# Reading a nanobody interface with a UBP-type domain

The target is a bacterial UBP-type domain-containing protein: MGQWCRAPRGAAARDAGVVGMAEDDIDVGAGPSGTGCAECLADGGWWVHLRRCARCGHIGCCDTSPAQHATAHHRRTGHRYVRSFEPGESWWWDYATGTFVEGPDLAPPQHRPEDQPVPGPAGAVPADWRRHIHR

The starting binder is a nanobody (VHH): QVQLQESGGGLVQPGGSLRLSCAASGFTFSDYYMSWVRQAPGEGREWVSVINPNGDSAYYVDSVKGRFTIARDNVKNTLYLLMDSLKSDDTAVYYCAKSEINEPGSEPDYWGQGTQVTVSS

Modelled complex:
């Protein structure tokens, strides 16, 4: 007889502090590197969604994006945690365990500008971009 | 081949509850992250919630935390969204979605035709 596998309601409530996170994996004072993926802006690429490294503030493109710069940054630096940089999202991702986690607020801003296009940046996104993402 | 069929939407008053279901076929359901995405009138699609393959790790957009619960039944190949304390801002078409990429918030490969949720007094 099947059993529902229920996720915790509303994710873990850890706004008061970091639980289960190593102190040297997070720097709450490290501000975001910018409003877009640093590498995409430098080389004329484009991104779907943005992620913020919780250790150094690097803003990189998500794994759906062609270049996957956030994961590349993790692989290059060993920095363990990323947070969504999208408005209305506060989830963290732990690359070491492949799971969602909760973490403290990081230095503002908490997300990219709300009026920024998705995908972005403006002017660099091909019209048929949905054919060029990782799925 | 991949098929996702949402159901359980309807009209409810603010503060009400609904349970959405998504019947999945055409793939090994238990291998994939599954998500709910919604689209309000005149708006883009908004990621709502995602659950990992075995169902023990899930996440929610801030606007629904504490009110919505995502769940899956890997025996029945069914995804659920339990919605409590509904607000008018929750009015949208809700889509069940499948992705091969593990990262939350990823663009899904497939989604169904959606089920309408309307919260109105």
């Amino acid at each position: 007889m099947g059993q529902w596998c229920r996720a915790p309601r509303g994710a873990a409530a850890r706004d008061a502090g970091v639980v289960g996170m190593a102190e040297d994996d997070i720097d709450v004072g490290a501000g975001p590197s910018g409003t877009g993926c640093a590498e995409c802006l430098a080389d004329g690429g484009w991104w779907v969604h943005l992620r913020r490294c919780a250790r150094c503030g690097h803003i990189g493109c998500c794994d759906t994006s062609p270049a996957q710069h956030a994961t590349a940054h993790h692989r290059r630096t060993g920095h363990r945690y990323v947070r969504s940089f999208e408005p209305g999202e506060s989830w963290w991702w732990d690359y070491a365990t492949g799971t969602f986690v909760e973490g403290p607020d990081l230095a503002p801003p908490q997300h990219r500008p709300e009026d920024q296009p998705v995908p972005g940046p403006a002017g660099a996104v091909p019209a048929d971009w949905r054919r060029h993402i990782h799925r | 081949q991949v098929q996702l069929q949402e159901s359980g939407g309807g009209l409810v008053q603010p503060g009400g509850s609904l349970r959405l279901s998504c019947a999945a076929s055409g793939f090994t359901f238990s291998d994939y992250y599954m998500s709910w995405v919604r689209q309000a009138p005149g708006e883009g699609r908004e990621w709502v919630s995602v659950i990992n393959p075995n169902g023990d790790s899930a996440y929610y957009v801030d606007s629904v935390k504490g009110r919505f619960t995502i769940a899956r039944d890997n025996v029945k190949n069914t995804l659920y969204l339990l919605m409590d304390s509904l607000k008018s801002d929750d009015t949208a078409v809700y889509y069940c979605a499948k992705s091969e990429i593990n990262e939350p918030g990823s663009e899904p490969d497939y989604w169904g035709q959606g089920t309408q949720v309307t919260v109105s007094s």

The target site combines an aromatic patch (W91, W93, F100), a polar cluster (H49, R51, D63, T64) and the end of the chain (I133 to R135). Numbering runs sequentially along each chain, without an antibody scheme. All structures and outcomes here are computed rather than measured, so real binding may differ. Each mutant is compared with the baseline, the best design up to that point.

## CDR3 and the target's polar residues

What happens when the binder takes E100N and D109W together in CDR3?

Prediction: The calculation strongly favors the pair, and both enter the baseline. Binder N100 rests against target R135, which the glutamate only grazes. Position 109 leaves R135 for target W129 and I133, nonpolar partners that could suit an indole ring. The pose also shifts, and this mutant cannot separate the two contributions.

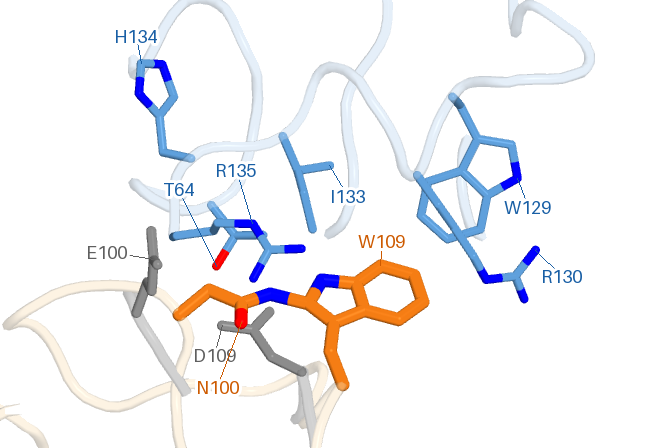
E100N and D109W are shown with old side chains in gray, new ones in orange and target residues, including W129, I133 and R135, in blue. Each close-up shows one of several predicted models, with close polar atoms joined by dashes; the text counts only contacts that most of the models share.

What if two CDR3 glutamates are shortened, with E103D and E107D?

Prediction: The modelled interaction gets weaker. Binder D103 keeps the salt bridge to target R51 but loses a hydrogen bond to the backbone of target D63, while position 107 lets go of target V48 and H49. The charges are unchanged, so reach may matter at one or both positions.

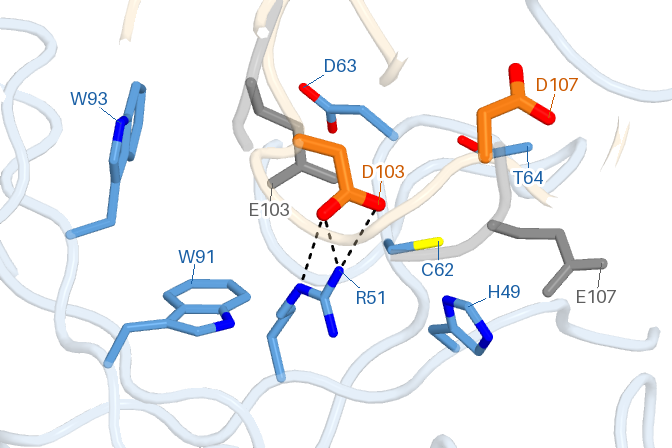
E103D and E107D appear with target H49, R51, C62 and D63.

How does the complex respond to S106A, which removes a hydroxyl from CDR3?

Prediction: The change is computed to be unfavorable. Binder S106 hydrogen-bonds to target H49 through both side chain and backbone, whereas alanine merely brushes target T64. The binder shifts, and its P104 loses a backbone hydrogen bond to target R51.

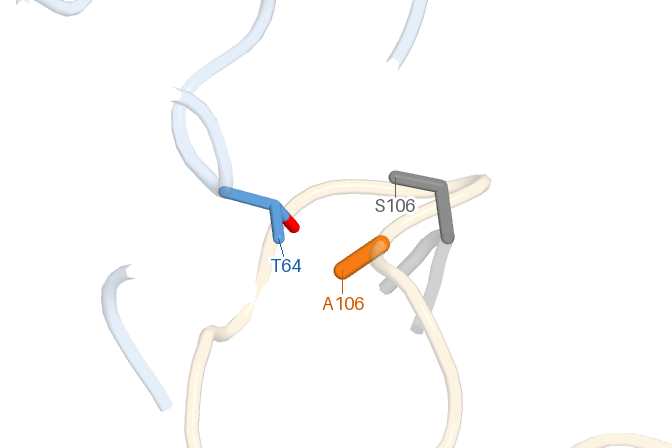
S106A is drawn with target T64.

What about a longer polar side chain there, with S106Q?

Prediction: Glutamine is expected to reduce affinity. The hydrogen bonds to target H49 give way to faint contact with H49 and R51. Taken with alanine, this suggests that the position needs a polar group held close to the backbone.

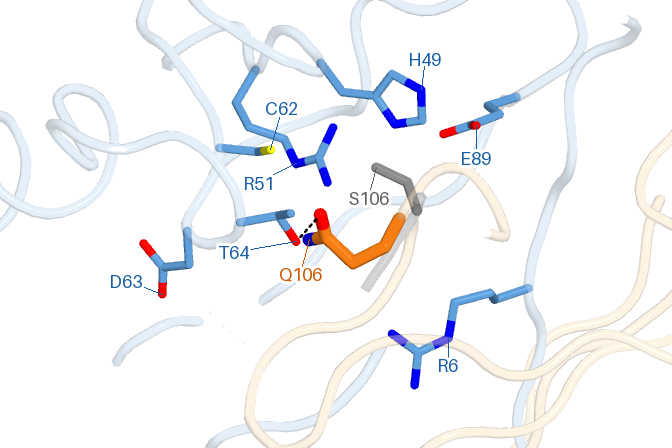
S106Q is seen with target H49, R51 and T64.

## CDR2 and the edges of the site

What follows from pairing G55S in CDR2 with W109L in CDR3?

Prediction: Modelled affinity stays about the same, and the baseline is kept. Binder S55 settles against target C5, which glycine only skims. Leucine at 109 retains target I133 and trades W129 for R135. Unless the two effects cancel, tryptophan seems replaceable here.

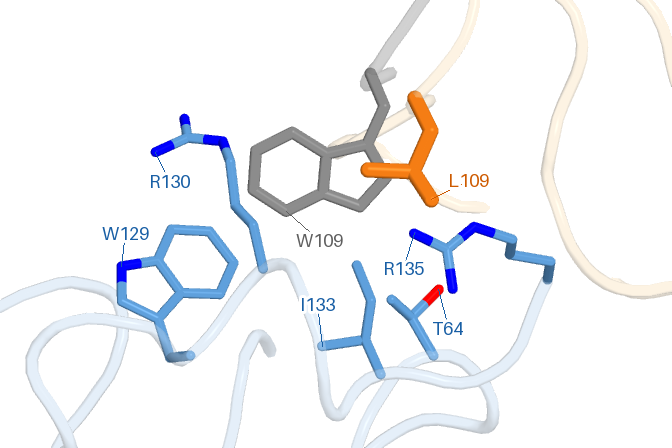
W109L is shown with target W129, I133 and R135.

How does an aromatic ring in CDR2 fare, with G55F?

Prediction: It is strongly disfavored by the calculation. Binder G55 lies lightly against target C5, R6 and A7, but the mutant has no reliable placement, so its contacts cannot explain the result. A ring may be too bulky where glycine and serine fit.

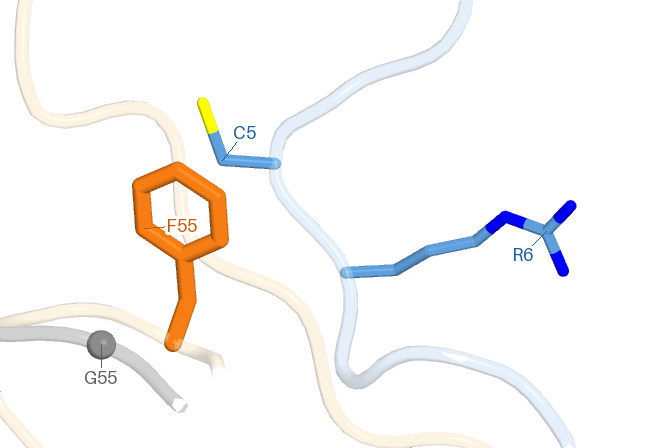
G55F appears with target C5 and R6.

What do two leucines do, S57L in CDR2 and E107L in CDR3?

Prediction: They are predicted to destabilize the complex greatly. In the baseline, binder S57 touches target T99 and hydrogen-bonds to the backbone of target F100, while binder E107 lies against target V48 and H49. A leucine side chain cannot make that bond, but the mutant's pose is too uncertain to reveal a cause.

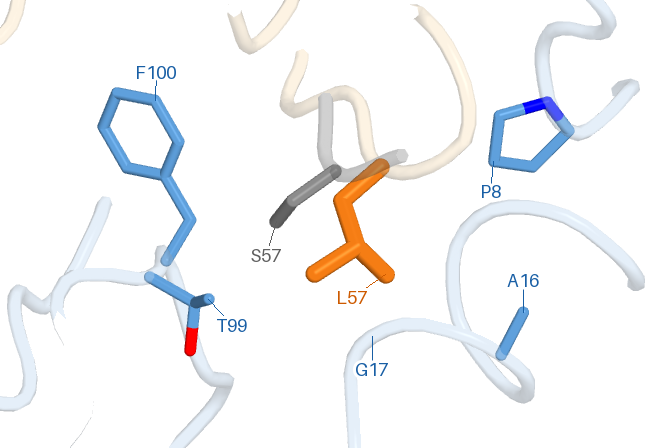
S57L is drawn with target P8, T99 and F100.

## Around the aromatic patch

What happens when Y33I replaces a CDR1 ring with a branched aliphatic side chain?

Prediction: The modelled interaction gets much stronger, and Y33I joins the baseline. Tyrosine contacts target W93 and F100 and hydrogen-bonds to W93 and the G98 backbone. Isoleucine keeps only the packing against W93. As the pose adjusts, however, binder N52 also meets that tryptophan, and binder N102 forms a backbone hydrogen bond to it. The smaller residue may let its neighbors fit better.

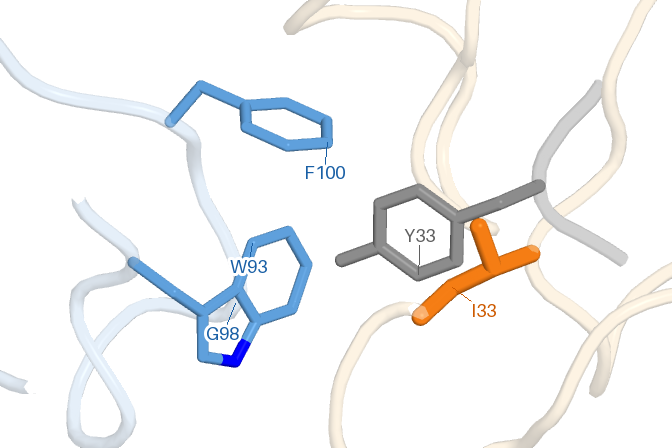
Y33I is shown with target W93, G98 and F100.

How does Y59V in CDR2 combine with E103Q in CDR3?

Prediction: The pair is expected to reduce affinity sharply. Binder V59 still touches target W91 and F100, as tyrosine does, though valine offers less surface. Neutral Q103 keeps the hydrogen bond to the target D63 backbone but gives up the R51 salt bridge. Either change could be responsible.

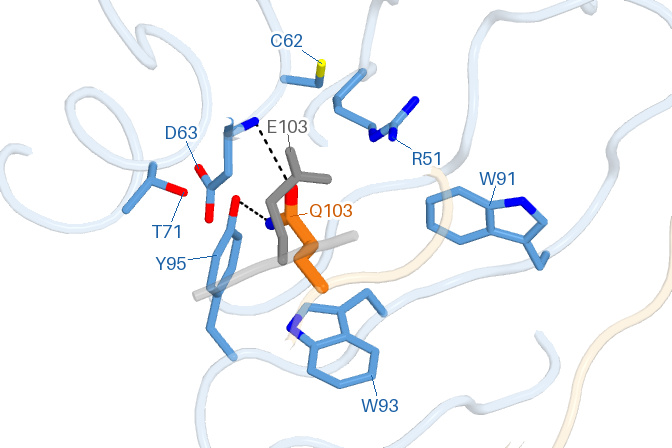
E103Q appears with target R51, D63 and W93.

## The middle and base of CDR3

What if CDR3 takes G105Y and E107K?

Prediction: The combination is computed to be highly unfavorable. Both original residues make only glancing contact, whereas binder Y105 meets target P8, W91 and F100, and binder K107 reaches target W4 and H49. These added contacts do not explain the outcome. Losing glycine's flexibility or reversing a charge may disturb the loop.

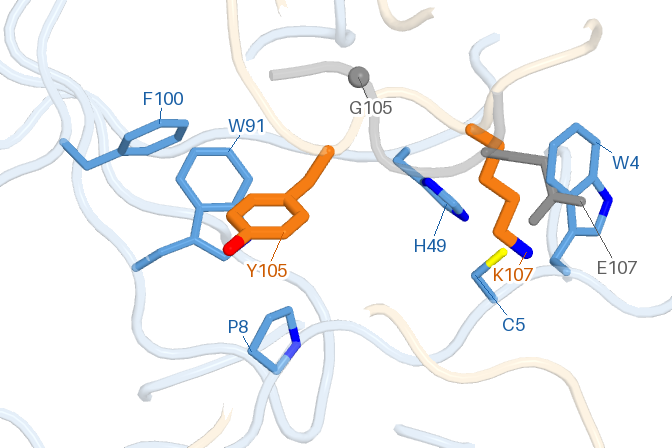
G105Y and E107K are drawn with target W4, P8, H49, W91 and F100.

What does W109D do alone, restoring the binder's starting aspartate?

Prediction: Computed stability is essentially unchanged, and W109 stays in the baseline. Packing against target I133 and R135 is exchanged for a salt bridge to R135, so this position appears to accept either chemistry. That hints at a role for E100N in the earlier gain, though the background now differs.

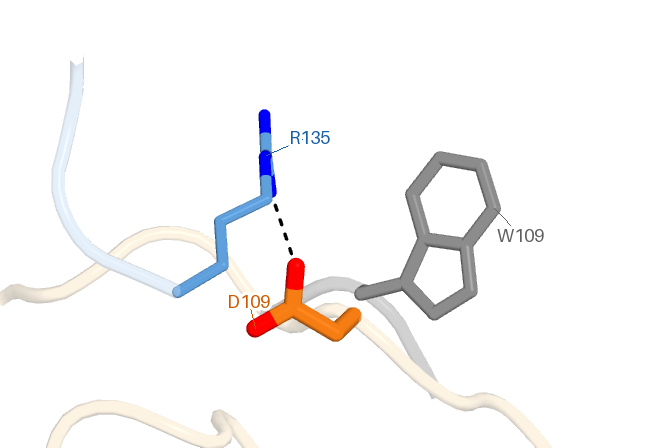
W109D is seen with target R135.

And if W109D comes with S57Y in CDR2?

Prediction: The modelled interaction gets much weaker. The binder adopts a different pose, with its Y57 lying along target F100, V101 and E102 and its D109 lacking a stable partner. Serine's hydrogen bond to the target backbone is gone. Since W109D alone is neutral, S57Y is the likely cause.

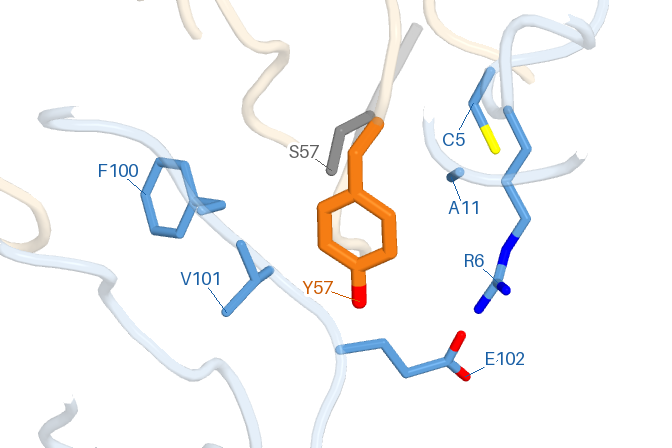
S57Y is shown with target F100, V101 and E102.

How do the adjacent CDR3 changes E103N and P104M fare?

Prediction: The calculation strongly disfavors them. Binder N103 hydrogen-bonds to target T64, and the R51 salt bridge disappears. Methionine retains proline's contacts with target W91 and F100, but neither its packing on W93 nor its backbone hydrogen bond to R51. Both positions lose their hold on that arginine, so the cost may be shared.

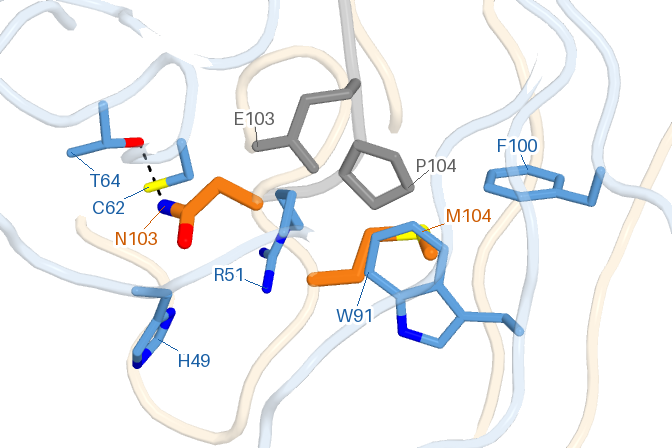
E103N and P104M appear with target R51, T64, W91 and F100.

What is the effect of changing only the glutamate, with E103Y?

Prediction: Tyrosine is predicted to destabilize the complex severely. It lies against target R51 and C62, but forms neither the salt bridge nor the hydrogen bond to the target D63 backbone. Packing apparently cannot replace these polar links, even though the change removes a negative charge from beside acidic D63.

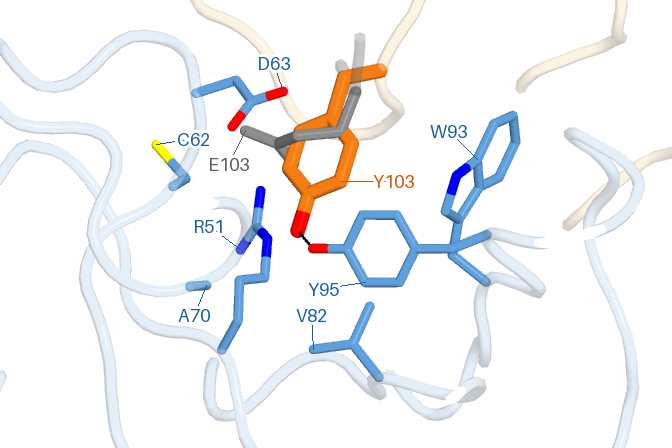
E103Y is drawn with target R51, C62, D63 and Y95.

And what of changing only the proline, with P104S?

Prediction: Expected affinity falls steeply. Binder S104 hydrogen-bonds to target E89 but abandons W91, W93 and F100, along with the backbone bond to R51. Neighboring binder E103 also loses contacts. Proline probably both covers the aromatic patch and holds the loop in shape.

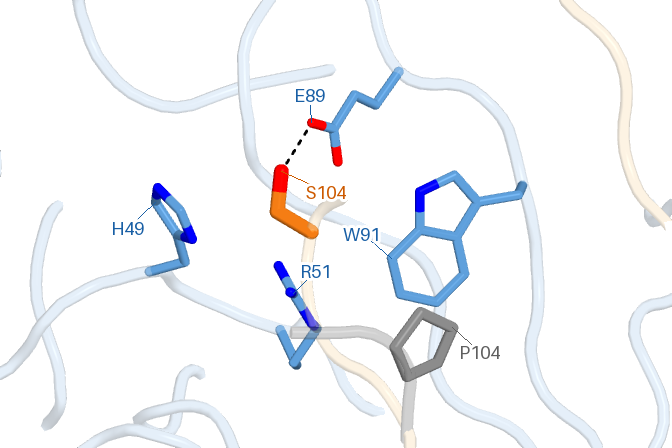
P104S is seen with target R51, E89 and W91.

## The flanks of the interface

What happens with opposite charges at the ends of CDR3, N100R and W109E?

Prediction: This mutant is computed to be very unfavorable. Binder N100 touches target D63 and hydrogen-bonds to T64, whereas arginine turns to target H134 and R135, bonding to the latter's backbone. Binder E109 touches R135 without a salt bridge. Because aspartate is tolerated at 109, N100R is the likelier cause, though it is not tested alone.

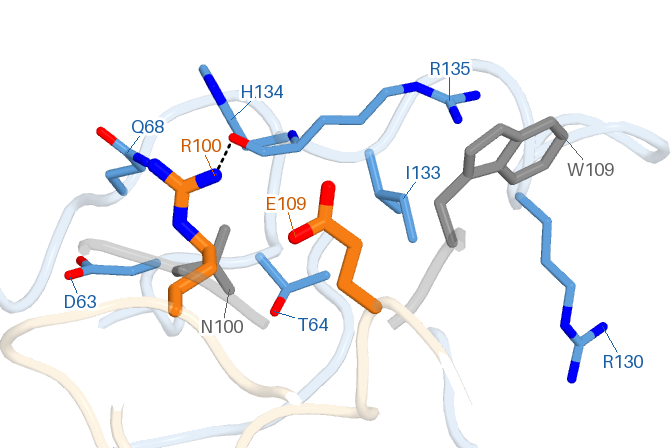
N100R and W109E are shown with target D63, T64, H134 and R135.

How does a positive charge in CDR2 fare, with S57K?

Prediction: The modelled interaction becomes far weaker. Lysine only skims target F100 and V101, losing serine's contact with T99 and its bond to the F100 backbone. The binder shifts, and its N52 parts from target W93 and G98. All the larger residues tried at 57 are consistent with a snug spot suited to a small hydroxyl-bearing side chain.

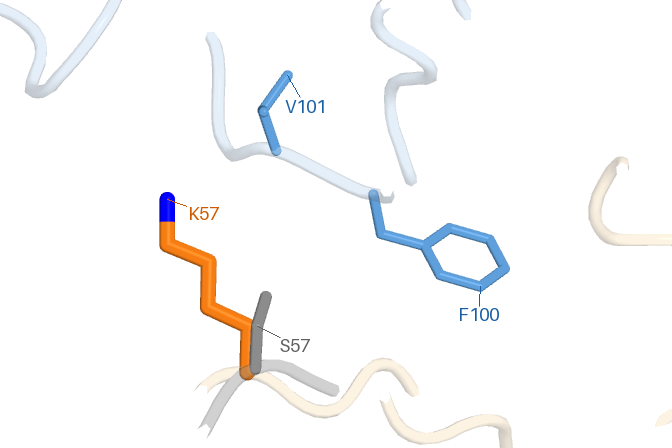
S57K appears with target F100 and V101.

## What this target wants

The best design carries Y33I, E100N and D109W, which together are expected to enhance affinity greatly over the start: QVQLQESGGGLVQPGGSLRLSCAASGFTFSDYIMSWVRQAPGEGREWVSVINPNGDSAYYVDSVKGRFTIARDNVKNTLYLLMDSLKSDDTAVYYCAKSNINEPGSEPWYWGQGTQVTVSS

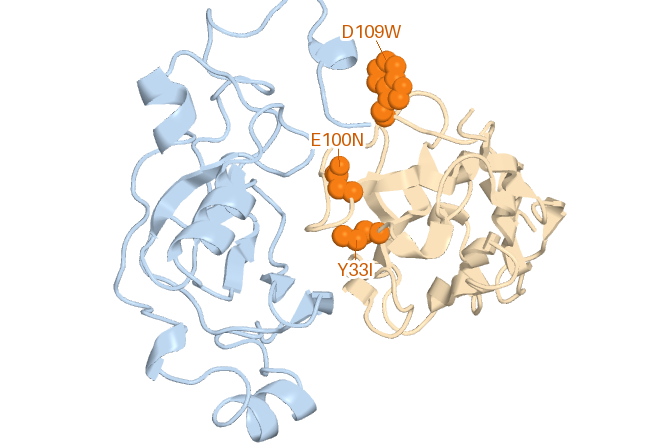
The final complex shows the target in pale blue and the binder in pale orange, with side chains that differ from the start as orange spheres.

The predictions favor a CDR3 that links the target's polar cluster to its aromatic patch. Binder E103 supplies the charge and reach to engage target R51 and the D63 backbone. Binder P104 sets a rigid, nonpolar ring against target W91, W93 and F100, and binder S106 offers a short hydroxyl to target H49 and R51.

Around this core, the calculation prefers isoleucine to tyrosine at binder position 33, beside target W93, and serine at 57, by the target F100 backbone. The best design also has a neutral amide at binder position 100 and an aromatic ring at 59, though the evidence for these comes from paired changes. Position 109 appears permissive, accepting nonpolar packing or a salt bridge at the target's tail.

The predictions argue against bulk at binder positions 55 and 57, against replacing E103, P104 or S106, and against combining G105Y with E107K. They also suggest judging each side chain by how the whole interface settles around it, since a residue can give up contacts of its own while the modelled complex improves.